The binder covered a surface of a Paracoccaceae TfoX/Sxy family protein where a helix ran through a short loop into a strand, flanked by a second loop and a helix from later in the chain. This surface mixed hydrophobic side chains with acidic ones and exposed backbone. All structures and binding outcomes described here were computed, and none was measured experimentally.

The target sequence was: MARAQPTEFVMHMLEALEPLGPITVTRLFGGWSMRLDGVQFGVVLGDTFYLCTDEAMRADLAAEGSVPFSYTRRKSGREVVIHRFYSLPEACLDDPDLALDWAQRAVDANRHRV

The starting antibody Fv was: VH: QVQLQESGAELVRPGASVKLSCKASGYDSTWRYLNWVKQRPGQGLEWIGNINTNNGNTNYNQKFKDKATLTVDKSSNTAYIQLSSPTSEDSAVYYCTRPGTMSSYWGQGTTLTVSA VL: DIQLTQSPALMSASPGEKVTMTCSASSSVGSTYWYQQKPRSSPKPWIYLADHLQSGVPARFSGSGSGTSYSLTISSMEAEDAATYYCQQLYSSPLTFGGGTKLELK

Predicted starting complex, target first:
């Protein structure tokens, strides 16, 4: 009876990224994966959208103020940083073309992954 | 209001190359892909392929790779499908479409008839 | 390639009857999209993300499913619902359609 449904934030991101093309959404533990033509280019974790990156993208995103996804291990209190997932730059809030350019770059960067 | 306006019906002889068009209007310049779909009379829908309207990159259904060539003229927001060496098997309605996660748009279809 | 199998290929329903048709995928597709097509018309987007109705689609329509198994339901058949319904997957290229379910008014 309880079904895994996309959250309101996930639906908002799908709407914002609509010009990219038909995005498929699948459940992850702790969030949602976003794919274009089978290529995972983004994830939603904790109400934040992250781009799936390669090494060059990470450097460029960090220069724009984006940060990697991180969480704190419950037992040790140690921070774990997932360097593949970088937040969307804040500049994208007023520039939908910029957001779509970053998303397309993420698709291209991951096209060779399985 | 997104609209996809396709070119008019075509009647061609076998082997005479044909080029159909799809002009997009009312769309945001951030849109990336247009798709082509074939429907033979009384039959189902087949995806031919798509083209990125910004950079011209294409993806083809392998079945149509040697039959169809997709192009785009970015300055006129017009996509094209060219069919090489048409045969009677190519007689169909050809739709241009913009599938999306939440909204999809379809042209009205172009009927192609390849006469004997 | 992901094969979509629609069942039944042909069905009839009287006004007021509940109608259910299915779309089965050869592998998981995340979601499906449904189209209504009437003769001499282009397919109309009908249901997106398996269970969301396009604007203007009557509330008697619903969609459901996940993974490889999806369905379209009409809670109470009306004459205007007679059409062919196609499902589609947008998960991976080639973007494939089901073979269609033709729904006739009895």
């Amino acid at each position: 009876m309880a079904r895994a449904q996309p959250t309101e934030f996930v639906m908002h991101m799908l709407e914002a990224l609509e010009p990219l093309g038909p995005i498929t959404v699948t459940r992850l533990f702790g969030g949602w994966s976003m794919r274009l033509d089978g290529v995972q280019f983004g994830v939603v974790l904790g109400d934040t959208f992250y781009l799936c990156t390669d090494e060059a993208m990470r450097a460029d995103l960090a220069a724009e103020g984006s940060v990697p996804f991180s969480y704190t291990r419950r037992k040790s209190g140690r921070e774990v940083v997932i360097h593949r997932f970088y937040s969307l730059p804040e500049a994208c809030l007023d520039d939908p073309d910029l957001a779509l350019d970053w998303a397309q770059r993420a698709v291209d960067a991951n096209r060779h992954r399985v | 209001q997104v609209q996809l306006q396709e070119s008019g019906a075509e009647l061609v002889r076998p082997g005479a190359s044909v080029k159909l068009s799809c002009k997009a209007s009312g769309y945001d310049s951030t849109w990336r892909y247009l798709n082509w779909v074939k429907q033979r009379p009384g039959q189902g829908l087949e995806w031919i392929g798509n083209i990125n309207t910004n950079n011209g990159n294409t993806n083809y259904n392998q079945k149509f790779k040697d039959k169809a060539t997709l192009t785009v003229d970015k300055s006129s927001n017009t996509a094209y499908i060219q069919l090489s060496s048409p045969t009677s098997e190519d007689s169909a309605v050809y739709y241009c479409t913009r599938p999306g996660t939440m909204s999809s748009y379809w042209g009205q279809g172009t009927t192609l008839t390849v006469s004997a | 390639d992901i094969q979509l199998t629609q069942s039944p290929a042909l069905m009839s329903a009287s006004p007021g009857e509940k109608v259910t048709m299915t779309c089965s995928a050869s592998s998981s597709v995340g979601s499906t999209y449904w189209y209504q097509q009437k003769p001499r018309s282009s397919p109309k987007p009908w249901i997106y993300l398996a269970d969301h109705l396009q604007s203007g689609v009557p509330a008697r329509f619903s969609g459901s499913g996940s993974g490889t198994s999806y369905s379209l339901t009409i809670s109470s058949m009306e004459a205007e619902d007679a059409a062919t319904y196609y499902c589609q997957q947008l998960y991976s290229s080639p973007l494939t359609f089901g073979g269609g379910t033709k729904l006739e008014l009895k």

Numbering is sequential along each chain and follows no antibody scheme. Binder residues are always marked heavy or light, and unmarked residues belong to the target.

In the starting model, CDR-H3 lay against Leu14, Glu15 and Glu18, CDR-H1 covered Pro19 and reached Asp101, CDR-L2 rested on Met11, and CDR-L3 met Pro22, Thr24 and the loop containing Asp37. Each round applied swaps to the working design, the best obtained up to that point, and they were carried forward only where stated.

In round 1, the interface after heavy R32Y + light Y91D was plausibly less stable. Heavy Arg32 in CDR-H1 had formed a salt bridge with Asp101 and a backbone hydrogen bond with Pro19, whereas the neutral tyrosine only leaned on Pro19. In CDR-L3, light Asp91 still touched Thr24 but lost Arg35 and the backbone bond to Gly38. Either swap could have been responsible.

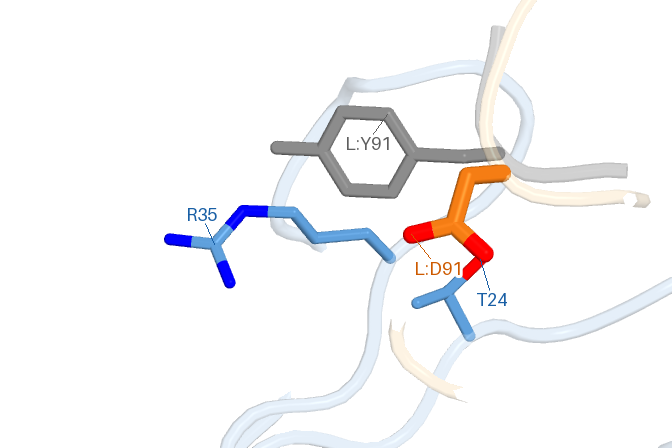
Light Y91D is shown beside Thr24 and Arg35, with the old side chain gray, the new one orange and target residues blue. Throughout, dashed lines are the polar contacts of just the one model drawn; the discussion ignores those that don't recur across predictions.

The predicted consequence of heavy G100N + light D51S + light L90F in round 2 was weakened binding. Heavy Asn100 pressed against Glu18, which lost its bonds to the backbone of heavy Thr101 and heavy Met102, although it gained one to heavy Ser103. The light swaps left their contacts unchanged, suggesting that a side chain in place of glycine had disturbed CDR-H3.

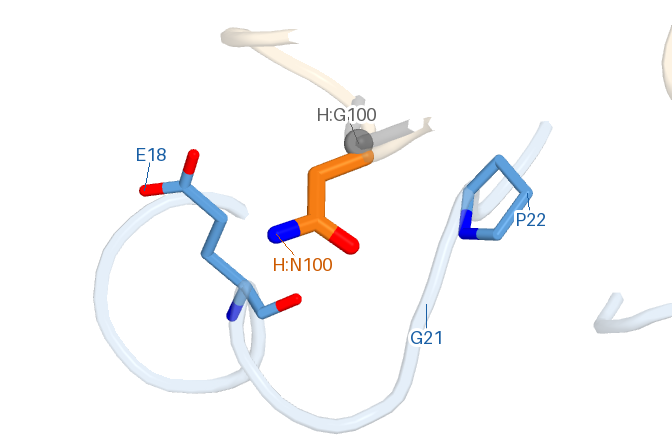
Heavy G100N is shown with target Glu18, Gly21 and Pro22.

Compared with the working design, the round 3 binder carrying heavy N52H + heavy T101L + light S92N showed a large loss of predicted affinity. It could not be placed reliably on the target, so its contacts were unknown. Of the replaced residues, only heavy Thr101 had been closely engaged, with a hydroxyl that bonded to the backbone of Gly21 and Ile23. Leucine offered no equivalent group.

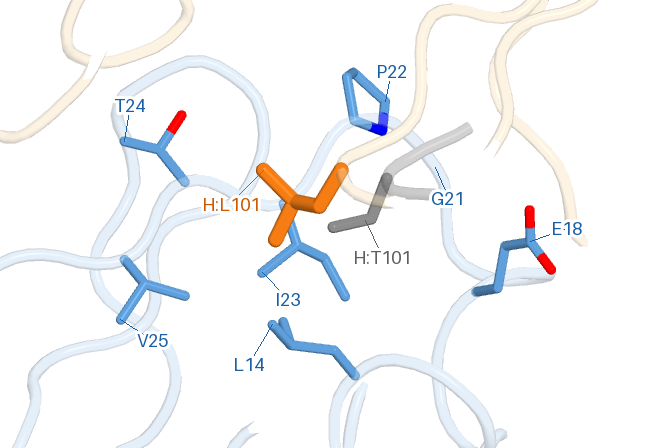
Heavy T101L is shown with target Leu14, Glu18, Gly21 and Ile23.

After light V29L + light Y91G in round 4, the interface was plausibly as stable as before, and the working design stood. Light Gly91 gave up the ring's packing against Thr24 and Arg35 but kept the backbone bond to Gly38, which suggested that the ring was dispensable. Light position 29 made no lasting contact in either form.

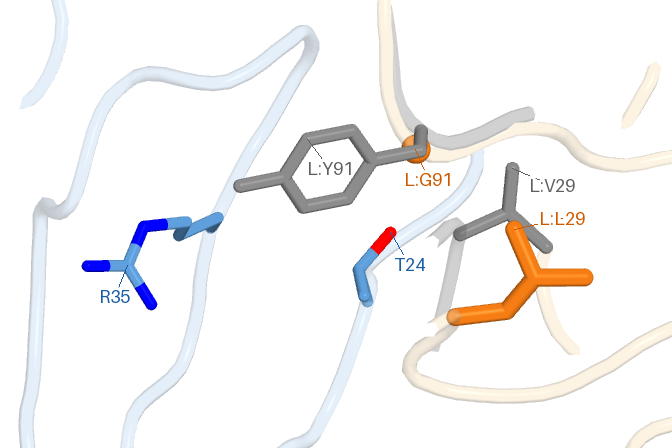
Light Y91G + light V29L are shown with target Thr24 and Arg35.

In round 5, heavy W31R + heavy P99F + light S93T strengthened predicted binding and entered the working design. Light Thr93 kept both of the serine's hydrogen bonds to Asp37 and added packing there, presumably through its extra methyl group. Heavy Arg31 lay on Pro19 as tryptophan had, and heavy Phe99, like proline, only grazed Gly21 and Pro22. Heavy Ser103 also gained a bond to Glu18. No single swap could be credited.

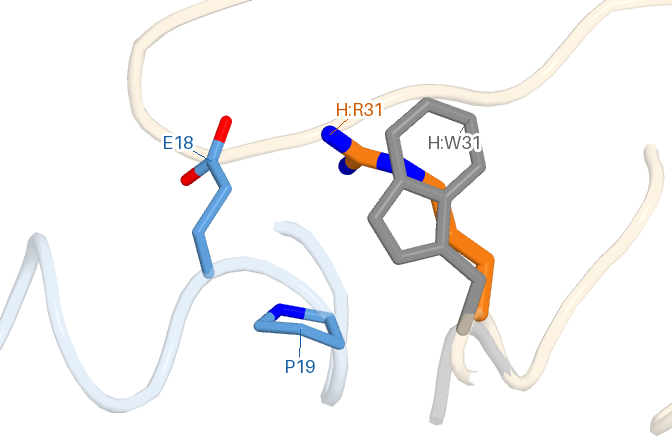
Heavy W31R is shown with target Glu18 and Pro19.

Against that design, the round 6 binder carrying heavy R31W + heavy M102I showed a large gain in predicted affinity, and both swaps were kept. The restored tryptophan covered Glu18 as well as Pro19. Heavy Ile102 exchanged methionine's contact with Met11 for packing on Glu18, while retaining Leu14, Glu15 and its backbone bond to Glu18. Closer packing on this helix may have outweighed the loss of the new bond from heavy Ser103.

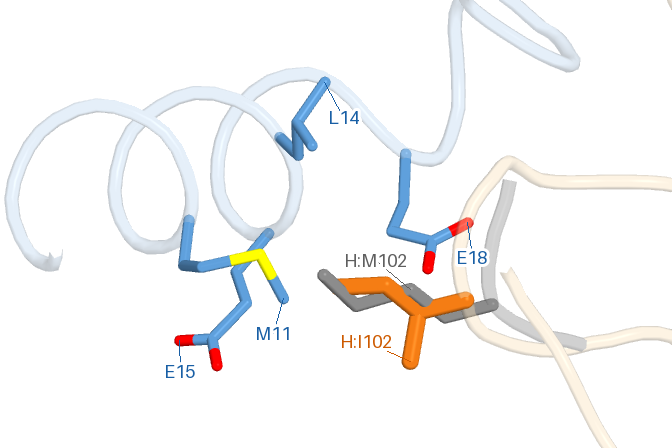
Heavy M102I is shown with target Met11, Leu14, Glu15 and Glu18.

The interface after heavy R32W + heavy F99V + heavy S103T in round 7 was plausibly far less stable. Heavy Trp32 spread over Pro19, Leu20, Leu100 and Gln104 but lacked arginine's salt bridge and backbone bond, and heavy Trp31 lost Pro19. Heavy Val99 remained peripheral, and heavy Thr103 added a bond to Glu18. Broader packing apparently could not replace arginine's polar contacts.

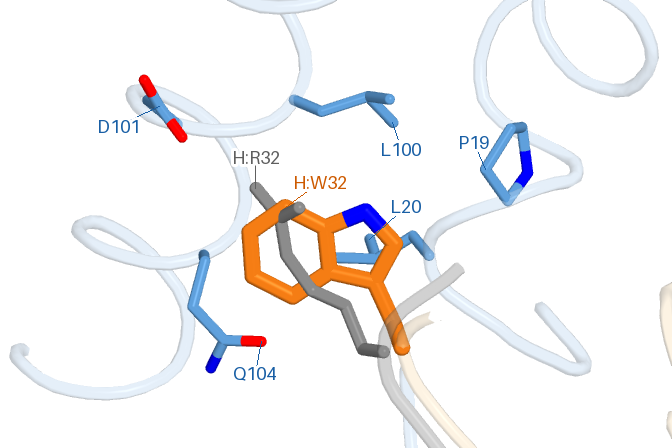
Heavy R32W is shown with target Pro19, Leu20, Leu100, Asp101 and Gln104.

The computed consequence of heavy Y33F + heavy G100R + heavy S103Y in round 8 was greatly weakened binding. No dependable pose emerged to explain it. Heavy Gly100 had sat close to Glu18, Gly21 and Pro22, and the backbone of heavy Ser103 had bonded to Glu18, so two bulky replacements may have crowded the loop.

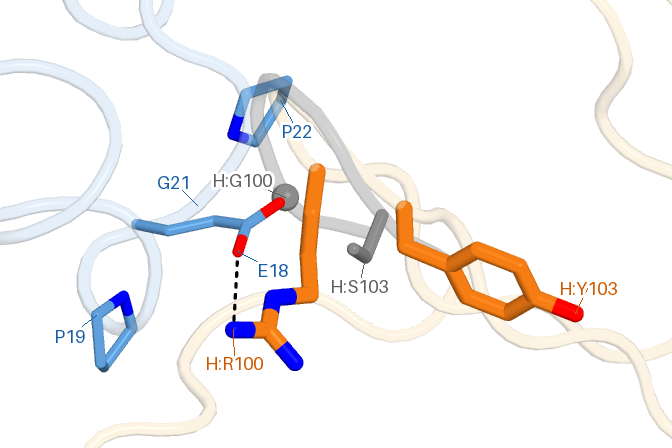
Heavy G100R + heavy S103Y are shown with target Glu18, Pro19, Gly21 and Pro22.

In round 9, the binder carrying heavy R32M + heavy Y33G + light Y91N fell far below the working design in predicted affinity. Heavy Met32 preserved the backbone bond to Pro19 but had no charge to pair with Asp101. Heavy Gly33 lost the tyrosine's marginal contacts, light Asn91 lost the bond to Gly38, and heavy Ile102 left Leu14. New heavy-chain hydrogen bonds to Asp37 and Gln104 seemingly did not compensate.

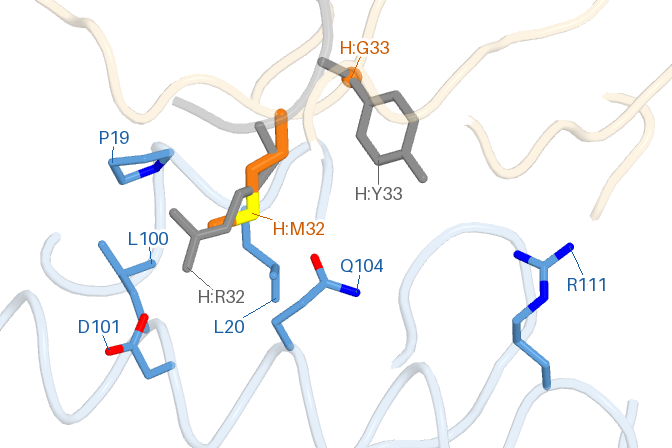
Heavy R32M + heavy Y33G are shown with target Pro19, Leu20, Asp101, Gln104 and Arg111.

With heavy W31R + heavy Y33P in round 10, the interface was plausibly much less stable. Heavy Arg31 abandoned the tryptophan's site on Glu18 and Pro19 for Leu20 and Leu100, and took over the salt bridge to Asp101, while heavy Arg32 turned to Glu18. Because arginine at heavy position 31 had been tolerated in round 5, the backbone constraint of the nearby proline may have contributed to this rearrangement.

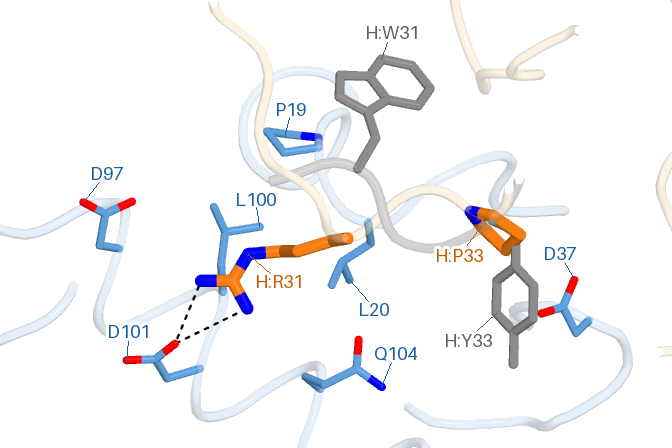
Heavy W31R + heavy Y33P are shown with target Pro19, Leu20, Leu100 and Asp101, the old binder laid onto the new pose.

In round 11, heavy R32H + heavy S103Y + light S92Y sharply weakened modelled binding. Histidine, shorter than arginine and mostly neutral, only brushed Pro19 and made no bridge to Asp101. Heavy Tyr103 kept the backbone bond to Glu18 and light Tyr92 gained packing on Gly38, but heavy Thr30 lost Pro19 and heavy Ile102 lost Leu14. Removal of the arginine was again the likeliest cause.

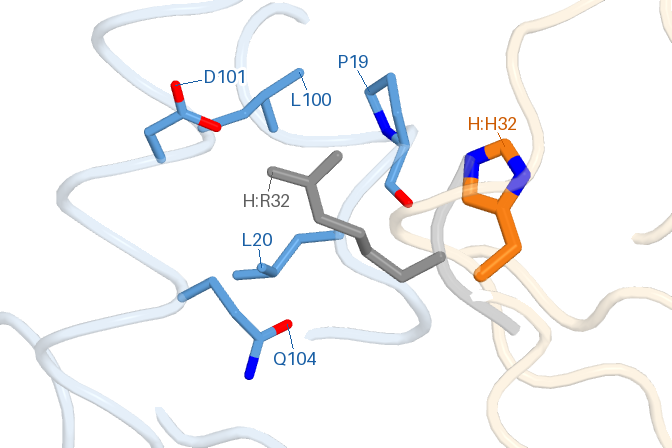
Heavy R32H is shown with target Pro19, Leu20 and Asp101.

Relative to the working design, heavy W31R + heavy R32W in round 12 brought a large loss of expected affinity. With the two neighbours transposed, heavy Arg31 bridged to Asp101 and heavy Trp32 covered Glu18 and Pro19, but the backbone bond to Pro19 disappeared. A salt bridge to Asp101 thus seemed insufficient unless the loop also kept its original register.

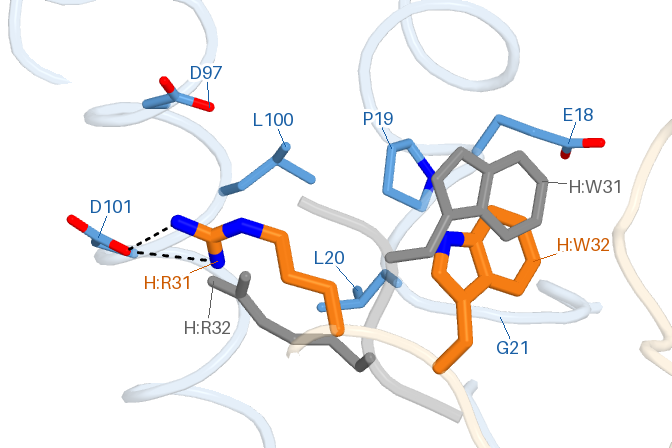
Heavy W31R + heavy R32W are shown with target Glu18, Pro19, Leu100 and Asp101.

The interface after heavy G100F + light Y48I + light L49P in round 13 was plausibly far less stable. Heavy Phe100 settled on Glu18 and Pro19, while heavy Trp31 lost Glu18 and heavy Ile102 lost Leu14 and Glu15, as though the ring had displaced them. In CDR-L2, light Pro49 gave up leucine's contact with Met11. Light position 48, in the framework, stayed off the target.

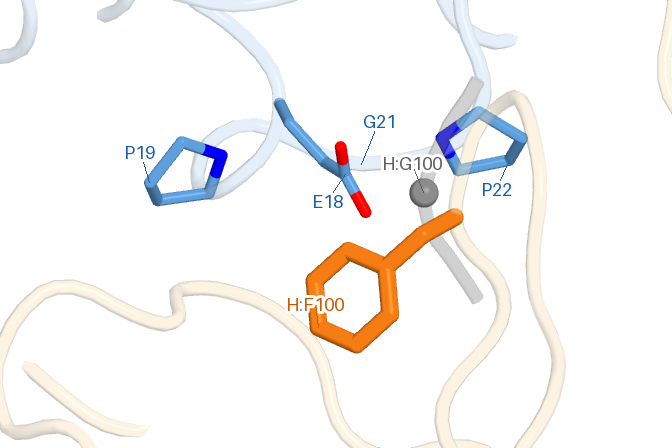
Heavy G100F is shown with target Glu18, Pro19, Gly21 and Pro22.

The predicted consequence of heavy I102L + light G30A + light Y91D in round 14 was strengthened binding, and all three swaps were adopted. Heavy Leu102 kept isoleucine's contacts, and light Ala30 in CDR-L1 skimmed Arg3 and the strand from Thr24 to Thr26. Light Asp91 traded ring packing and the Gly38 bond for a hydrogen bond to Thr24. Elsewhere, heavy Ser103 regained its side-chain bond to Glu18, light Leu49 bonded to Arg3, and light Ser66 to the backbone of Met1. This hold on the target's N-terminus may have helped, although no swap was isolated. The acceptance of light Y91D also pointed to heavy R32Y as the main liability in round 1.

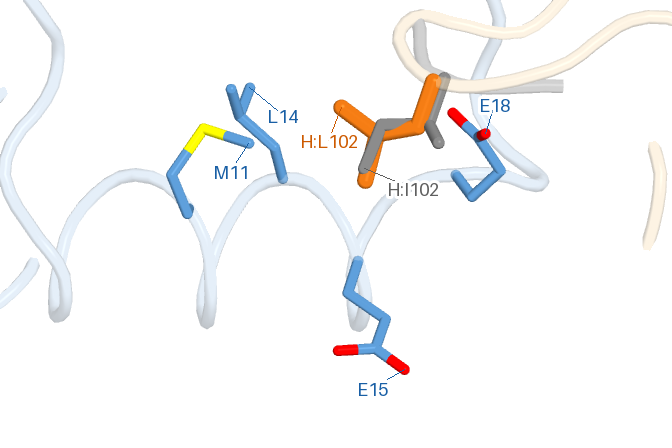
Heavy I102L is shown with target Met11, Leu14, Glu15 and Glu18.

Compared with this new working design, the round 15 binder carrying heavy T30N + heavy T101V + light T93V showed a large loss of predicted affinity. Each valine preserved threonine's shape but removed its hydroxyl. Heavy Val101 still touched Leu14 yet made no bonds to Gly21 or Ile23, and heavy positions 101 to 103 all lost their backbone bonds to Glu18. Light Val93 lost the side-chain bond to Asp37. A new bond from heavy Asn30 to Asp97 apparently could not offset these losses.

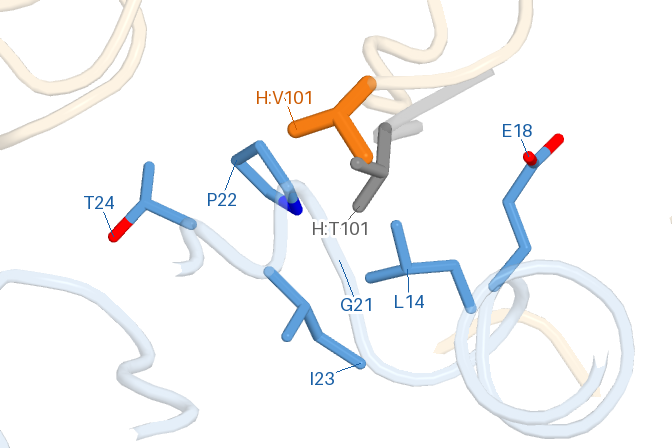
Heavy T101V is shown with target Leu14, Glu18, Gly21, Pro22 and Ile23.

After heavy T101Y + light D51S in round 16, the interface was plausibly much less stable. Heavy Tyr101 reached Leu14, Ile23 and Val25 and kept its backbone bond to Glu18, but forfeited the bonds to Gly21 and Ile23. Light Asp51, marginal in round 2, had by now formed a salt bridge with Arg3 and a hydrogen bond with Gln5, and serine made neither. Both swaps may therefore have been costly.

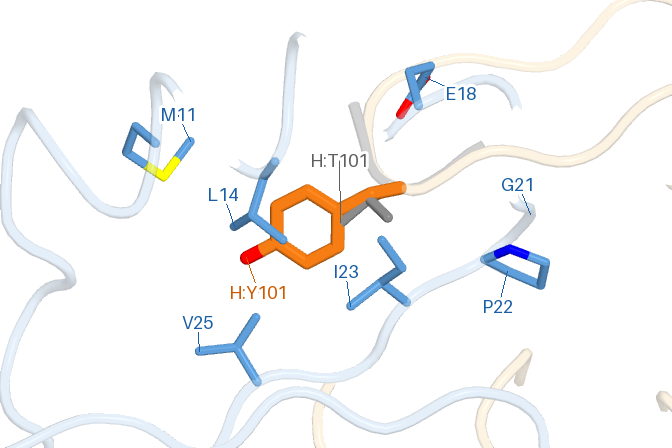
Heavy T101Y is shown with target Leu14, Glu18, Gly21, Ile23 and Val25.

In round 17, heavy L102N + light L49V + light D91P greatly weakened computed binding. The pose shifted, and polar heavy Asn102 kept only the backbone bond to Glu18, without leucine's packing along the helix. Light Val49 lost Arg3 and Met11, light Pro91 exchanged the Thr24 bond for contact with Pro22 and Asp37, and light Asp51 released Arg3 and Gln5. Reduced hydrophobic contact with the helix may have let the binder slip.

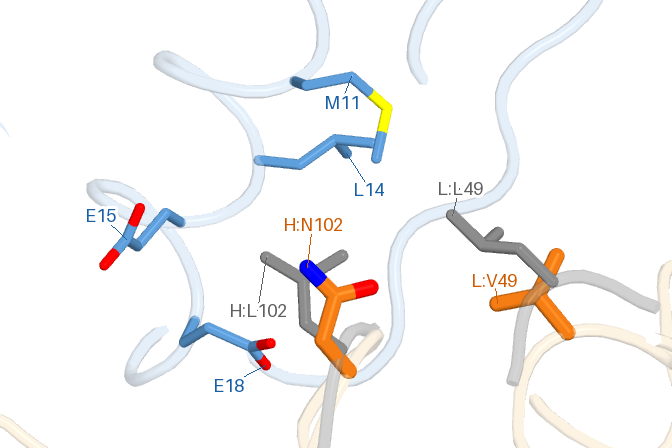
Heavy L102N + light L49V are shown with target Met11, Leu14, Glu15 and Glu18.

The best design overall came from round 14 and differed from the start by heavy P99F + heavy M102L + light G30A + light Y91D + light S93T. Its interface was modelled with confidence, and its predicted binding was far better than that of the starting Fv.

Its sequence was: VH: QVQLQESGAELVRPGASVKLSCKASGYDSTWRYLNWVKQRPGQGLEWIGNINTNNGNTNYNQKFKDKATLTVDKSSNTAYIQLSSPTSEDSAVYYCTRFGTLSSYWGQGTTLTVSA VL: DIQLTQSPALMSASPGEKVTMTCSASSSVASTYWYQQKPRSSPKPWIYLADHLQSGVPARFSGSGSGTSYSLTISSMEAEDAATYYCQQLDSTPLTFGGGTKLELK

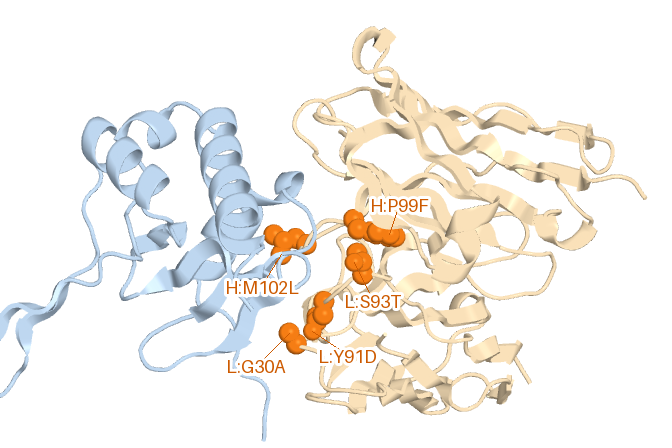
The whole final complex is shown with the target pale blue, the binder pale orange and side chains that differ from the start as orange spheres.

Although the swaps were always tested in groups, the predictions consistently favored an interface carried by CDR-H3 and CDR-H1. In CDR-H3, this meant glycine at heavy 100, threonine at heavy 101 to bond with the backbone of Gly21 and Ile23, and a branched hydrophobic residue at heavy 102 against Leu14 and Glu15, with the loop backbone and heavy Ser103 holding Glu18. In CDR-H1, it meant heavy Trp31 over Glu18 and Pro19, followed by heavy Arg32 linking Pro19 and Asp101. On the light chain, the models favored leucine at 49 against Met11, aspartate at 51 near Arg3, and threonine at 93 for Asp37, whereas light 91 needed no ring. They disfavored larger residues at heavy 100, loss of the threonine hydroxyl at heavy 101, a polar residue at heavy 102, and removal or relocation of heavy Arg32, even when the replacement offered more packing.